The target is a Nitrosopumilus output domain-containing protein from Ignicoccus, possibly just one domain of it. The site is a mostly helical patch, and the binder is an antibody Fv.

Target sequence: MPKYPDFLRQVFNVVIAEHQNEIGSRLASDLRRMVWTAESKFKFNSFEVEDPREGLKKYFETEFAEVLKLLKPYKNVVEDLIEKVEEYYGKELAEILREKYKKIVSKEN

Starting design: VH: EVQLVQSGAEVKKPGSSVKVSCKASGGSFNNYEYSWVRQAPGQGLEWMGGYDAFARMANYAQKFQGRVTITADESTSTAYMELSSLRSEDTAVYYCARDEYIEVGKGKLSLGVTAYWGQGTLVTVSS VL: DIQMTQSPSSLSASVGDRVTITCRASQSIHRSLNWYQQKPGKAPKLLIYDASSLQSGVPSRFSGSGSGTDFTLTISSLQPEDFATYYCQQDFNTPYTFGQGTKLEIK

This is the structural model for those sequences.
Amino acid sequence: MPKYPDFLRQVFNVVIAEHQNEIGSRLASDLRRMVWTAESKFKFNSFEVEDPREGLKKYFETEFAEVLKLLKPYKNVVEDLIEKVEEYYGKELAEILREKYKKIVSKEN
Amino acid sequence: EVQLVQSGAEVKKPGSSVKVSCKASGGSFNNYEYSWVRQAPGQGLEWMGGYDAFARMANYAQKFQGRVTITADESTSTAYMELSSLRSEDTAVYYCARDEYIEVGKGKLSLGVTAYWGQGTLVTVSS
Amino acid sequence: DIQMTQSPSSLSASVGDRVTITCRASQSIHRSLNWYQQKPGKAPKLLIYDASSLQSGVPSRFSGSGSGTDFTLTISSLQPEDFATYYCQQDFNTPYTFGQGTKLEIK
């Protein structure tokens, strides 16, 4: 049993599944794959590392912005994700996501 | 090089089952999503179900729920579709297909599209 | 389930003609619309994905447009090898349903 919930399988996938009818099966699948491909690069698989939080911090500060861009129209999904991240990994990580999403929503892409 | 090679044609009696195999090459099997699509003679394409090899989850069109089972054997890179309680209207060519992932924006977004198709397997159901 | 309706069911055209095939979804699918070409005895071939993006190796005379519920496949100058049946497919939400097909015959 890992000390922290696994971000992809126990947090991200749960949030996406709860909203899958709204965002659609294809986007949900694409988002899951994006996070999965980042997992080994950033070292946040809780079944392979004891503490995923430093890896998640690096991921949230950089490449996870692409996931947030795709979720731009789905504020409720992102807010649900931020809430779970705060619960499981702490306020610092949740605030990184909150600030990144705020920037994305305020910008013309 | 991506290839999807399906098992050979089958002739089946009503009430029996058929299991079609689809051996994939060109990439790691567990990285992709697979679809099963059938086409009755002279008819259009019909999506039956899919398999997300990464998540190890199958999903099915409601029409086939309870009769279709989609599975995989990762060690042989092979997807399977089994259709039970066969009827004459199940006579069709059965295709397996695999997604291609298309990178958008300097490799940041991976868009899944169903681009690779097997040769098809004719299943004939007759008494 | 999302219903996909193609129009026309069949058409005949001459080499060099501009051909337009339409596809309507029963609900918004945003841009999650693919076009396939199928020749007799062959598996479908992907032409267009994401409503308007051309698949690698597909001639530029093929183009797609639309978003939401109404989509169009256009062949700008029909060639003899374009004789085939064309299908739209939504991949917004499972089941990833196909249109009924449009059979294109060369006069």

All structures and changes in binding below were predicted, not measured. H: and L: mark the antibody's heavy and light chains, unprefixed residues are the target's, and numbering is sequential along each chain.

The first variant changed F to Y at position L:92 and Y to V at L:96. L:F92 had rested on I23 and G24, with backbone hydrogen bonds to S25 and R26, while L:Y96 lay against S25. This variant was predicted to bind far less strongly. No reliable pose emerged, so neither change could be blamed individually.

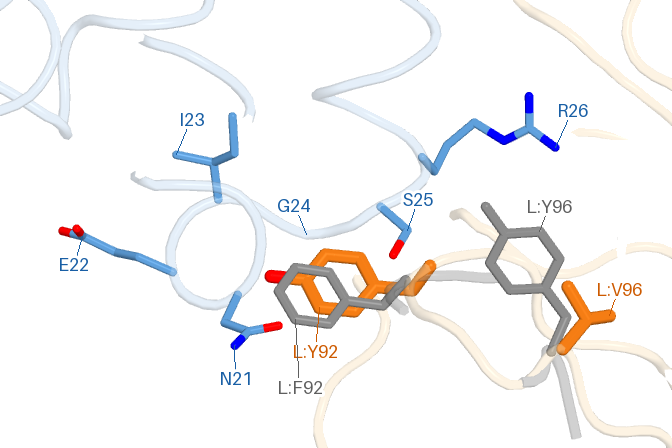
F to Y at L:92 and Y to V at L:96 near I23 to R26, with old side chains gray, new ones orange and target residues blue. Dashes in these pictures mark polar contacts in a single prediction; the description keeps to bonds found in a majority of the models.

Next came F to W at H:54, S to L at H:110 and D to N at L:91. The old residues had, respectively, contacted W36, grazed D30, R33 and M34, and formed a salt bridge with R26. Predicted binding was better than the starting design's, and all three changes were kept. H:W54 spread over R32, R33 and W36, plausibly because its larger ring could cover the arginines' aliphatic stems. H:L110 made only glancing contact, L:N91 leaned on R26, and H:E33 gained a salt bridge to R26. The credit could not be divided.

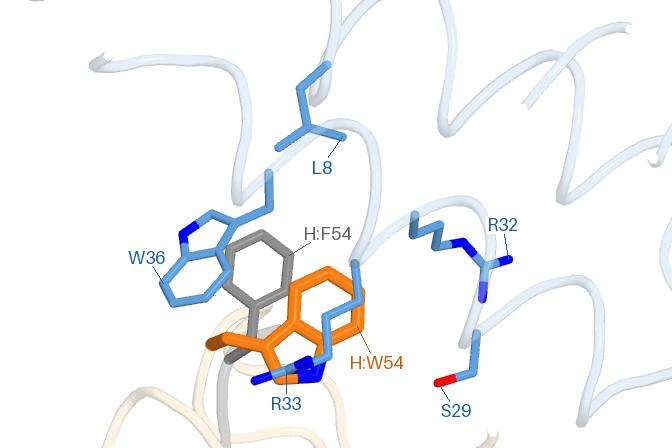
F to W at H:54, beside R32, R33 and W36.

Another variant changed N to S at H:31, Y to S at H:101 and G to Y at H:112. H:N31 and H:G112 had made backbone hydrogen bonds to R33 and D30 respectively, and H:Y101 had rested on R33. The expected effect on affinity was detrimental. H:S31 kept its bond, H:S101 lost contact, and H:Y112 pressed against D30 and R33. The pose shifted, perhaps to fit that ring, and H:D99 traded R26 for R33.

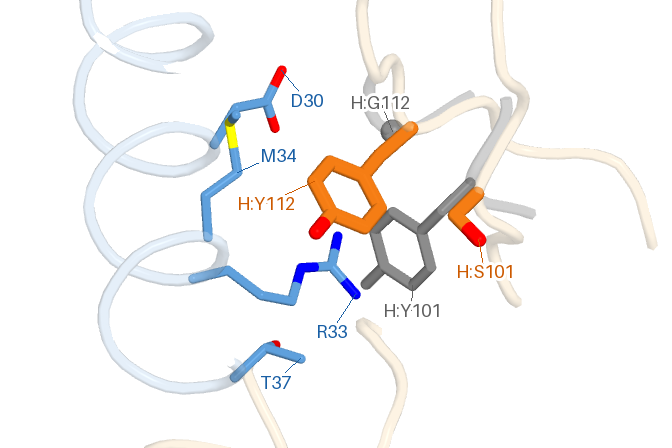
G to Y at H:112 and Y to S at H:101 near D30 and R33, with the old binder laid onto the new pose.

M to Y at H:57, N to Y at L:91 and T to N at L:94 replaced residues that had brushed R32, leaned on R26 and hydrogen-bonded to S25, respectively. The modelled interface became much weaker. H:Y57 found no steady partner, and L:N94 kept only its backbone bond. L:Y91 still touched R26, but H:L111 and L:Y96 lost their contacts with that arginine, suggesting crowding.

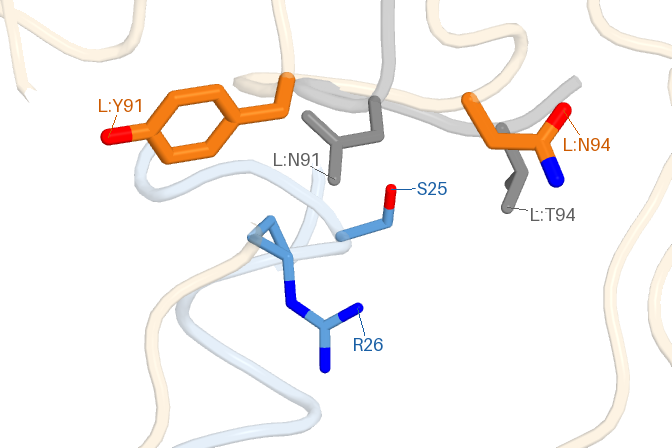
T to N at L:94 and N to Y at L:91, beside S25 and R26.

Then came D to I at H:99, L to I at H:111 and N to F at L:93. The first two positions had held R26, by a salt bridge and by packing, while L:N93 had hydrogen-bonded to S25. Predicted affinity went sharply down. H:I99 lost contact, H:I111 only grazed D30, and L:F93 lay on N21 and G24. Nonpolar surface apparently could not replace the lost polar pairings.

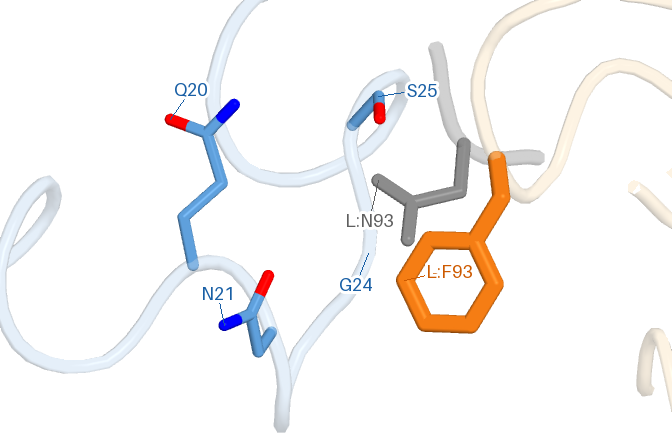
N to F at L:93, near N21, G24 and S25.

A to V at H:115 altered a residue with no steady target contact. This variant was predicted to bind more strongly, and it became the best design so far. The valine also stayed off the target, but H:G112 gained a backbone hydrogen bond to R26, and H:E33 no longer sat near the like-charged D30. The effect was presumably indirect, perhaps through the shape of CDR-H3.

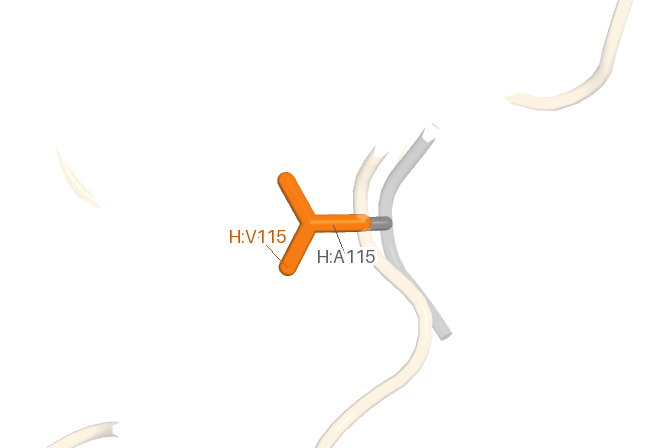
A to V at H:115, with no target residue close enough to draw.

The next variant combined W to F at H:54, D to G at H:99 and N to D at L:91. The tryptophan had covered R32, R33 and W36, and the other two had engaged R26. Computed binding was worse than that of the best design so far. H:F54 missed R32, H:G99 lost the salt bridge, and L:D91 scarcely reached R26, so the new acid seemingly did not substitute for the old.

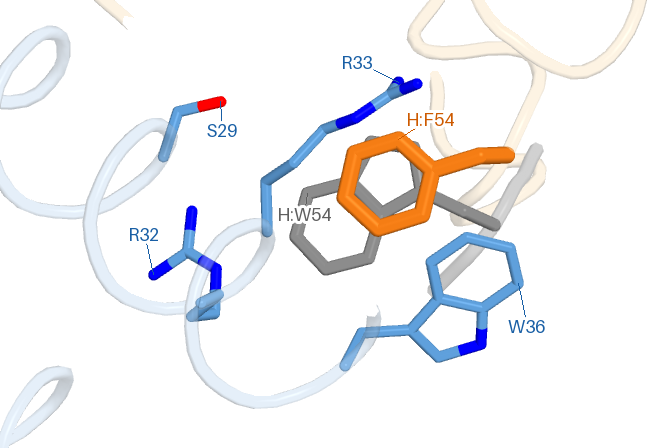
W to F at H:54, beside R32, R33 and W36.

E to L at H:33, N to Q at L:93 and Y to E at L:96 came together. H:E33 had paired with R26 and hydrogen-bonded to S29, L:N93 had bonded to S25, and L:Y96 had touched S25 and bonded to R26's backbone. The predicted effect was strongly detrimental. The model could not place the antibody with confidence, possibly because so much of the polar network was disturbed.

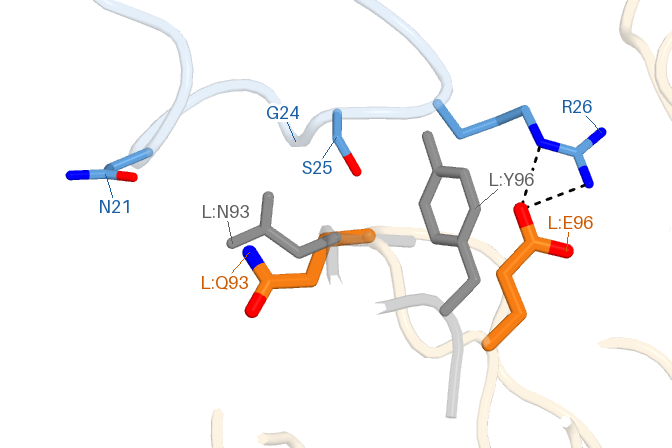
N to Q at L:93 and Y to E at L:96, near G24, S25 and R26.

Another set was N to L at H:31, G to D at H:112 and N to L at L:93. H:N31 had contacted R33 and W36, H:G112's backbone had bonded to R26 and D30, and L:N93 had bonded to S25. The interface was predicted to become far weaker. There was no trustworthy pose, though an aspartate near D30 could be repelled, and leucine's side chain cannot hydrogen-bond to S25.

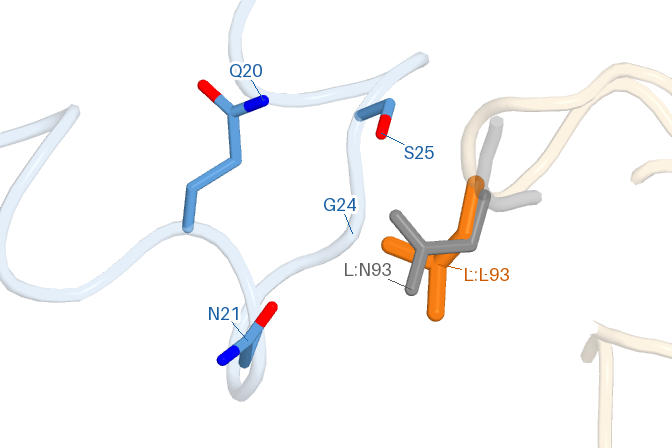
N to L at L:93 near G24 and S25, with the variant laid onto the earlier design's pose.

L to S at both H:109 and H:110 accompanied N to S at L:91. H:L109 had rested on D30 and L70, H:L110 had skimmed D30, and L:N91 had leaned on R26. Expected affinity dropped steeply. With no dependable pose, the contacts offered no explanation.

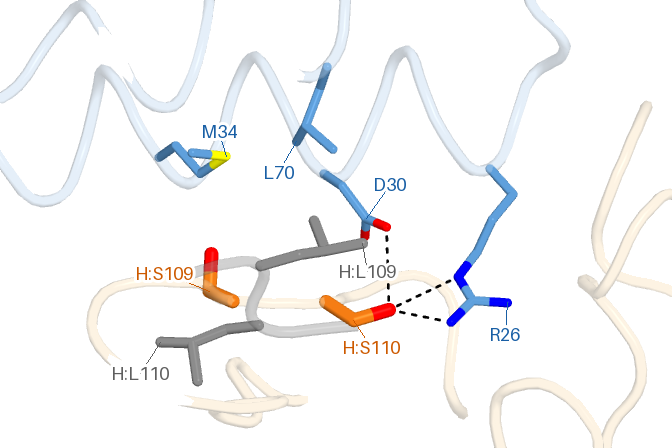
L to S at H:109 and H:110, near D30 and L70.

N to D at L:91 was then tried alone, replacing the amide that lay against R26. This variant was expected to bind much less strongly. The aspartate did form a salt bridge with R26, but H:L111 came off R26, H:L109 came off D30, and H:N31 lost its bond to R33. The extra charge pair may have rearranged its surroundings at too high a cost.

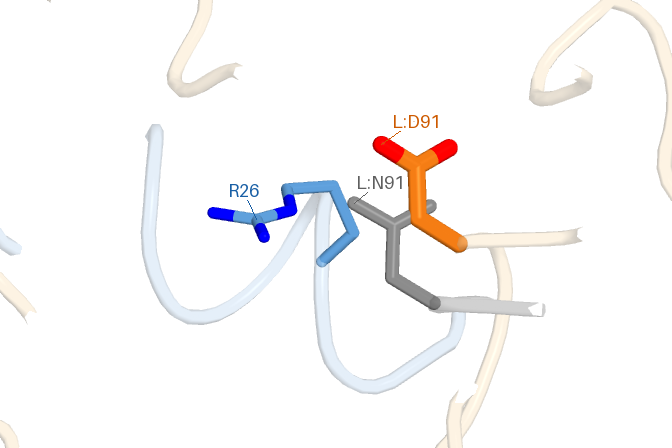
N to D at L:91, beside R26.

L to S at H:109 and H:111 replaced leucines that had rested on D30 and L70, and on R26, respectively. Predicted binding was better than that of the best design so far, and both serines were kept. H:S109 still touched L70, and H:S111 hydrogen-bonded to D30. A hydroxyl may suit that carboxylate well enough to outweigh the reduced contact with R26, though neither change was tested alone.

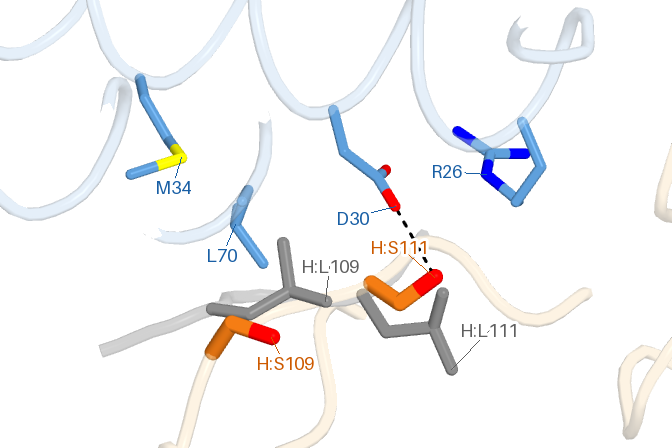
L to S at H:109 and H:111, near R26, D30 and L70.

L to G at H:110 and N to S at L:91 altered residues that only brushed D30 and R26, respectively. The computed effect on affinity was very detrimental. Their own contacts remained faint, but the pose shifted, and R26 left H:E33 and H:D99 for L:D50. One or both original residues may have helped position the loops.

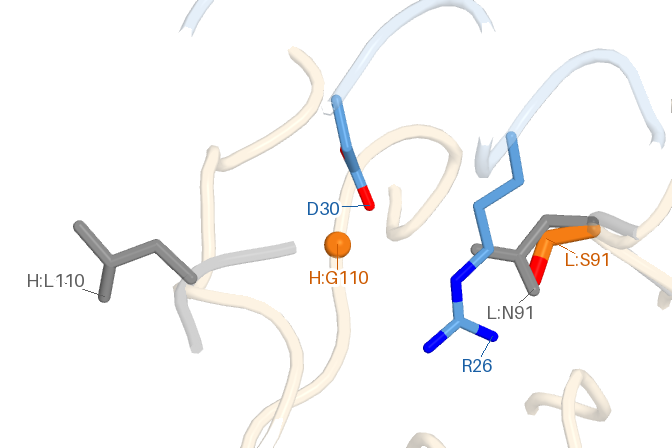
L to G at H:110 and N to S at L:91 near R26 and D30, with the old binder laid onto the new pose.

N to I at H:31, D to N at H:99 and G to F at H:112 followed. The old residues had contacted R33 and W36, paired with R26, and bonded through the backbone to D30, respectively. The modelled interface became far weaker. No convincing pose was found, leaving lost charge and added bulk as possible causes.

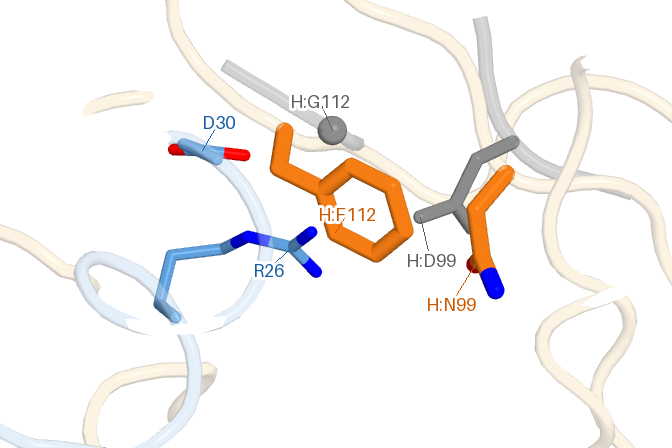
G to F at H:112 and D to N at H:99 near R26 and D30, with the variant laid onto the earlier design's pose.

D to N at H:99 was also paired with G to N at H:112, again altering the partners of R26 and D30. Predicted affinity fell sharply. The pose was again uncertain. Asparagine lacks both aspartate's charge and glycine's backbone freedom, and either loss could have mattered.

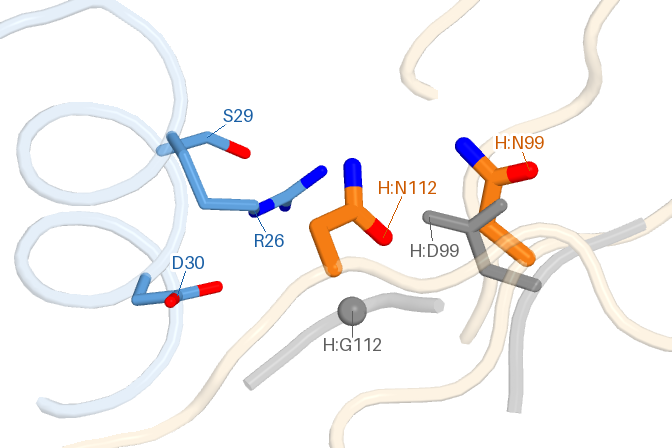
G to N at H:112 and D to N at H:99 near R26 and D30, with the variant laid onto the earlier design's pose.

The best design overall carried H:W54, H:S109, H:L110, H:S111, H:V115 and L:N91. It was predicted to bind far better than the start, with a confidently modelled interface.

Final design: VH: EVQLVQSGAEVKKPGSSVKVSCKASGGSFNNYEYSWVRQAPGQGLEWMGGYDAWARMANYAQKFQGRVTITADESTSTAYMELSSLRSEDTAVYYCARDEYIEVGKGKSLSGVTVYWGQGTLVTVSS VL: DIQMTQSPSSLSASVGDRVTITCRASQSIHRSLNWYQQKPGKAPKLLIYDASSLQSGVPSRFSGSGSGTDFTLTISSLQPEDFATYYCQQNFNTPYTFGQGTKLEIK

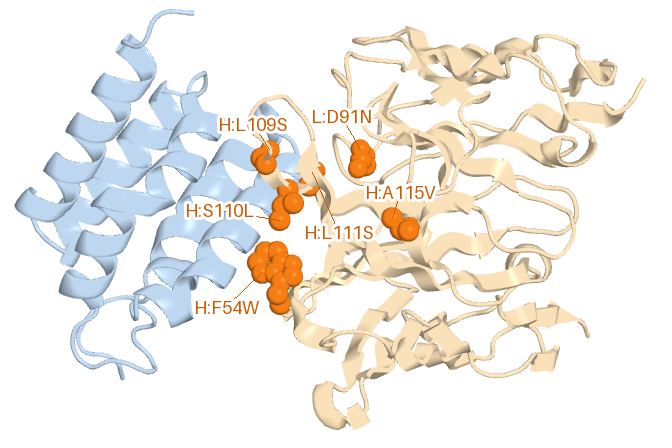
The final complex, with the target pale blue, the binder pale orange and side chains that differ from the start as orange spheres.

For this target, the predictions favored acids at H:33 and H:99 to hold R26, with a neutral asparagine at L:91. They favored aromatics over R32, R33 and W36, from H:W54 and H:Y101. Around G24 and S25, they favored keeping L:F92, L:N93, L:T94 and L:Y96, with their close packing and hydrogen bonds. Near D30 and L70, they favored small residues, namely H:S109, H:S111 and H:G112, supported by H:L110 and H:V115.

The clearest thing to avoid was aspartate at L:91, despite its salt bridge. Removing the H:99 acid, enlarging H:G112, shrinking H:L110 or replacing L:N93 also accompanied weaker predicted binding every time, although always alongside other changes.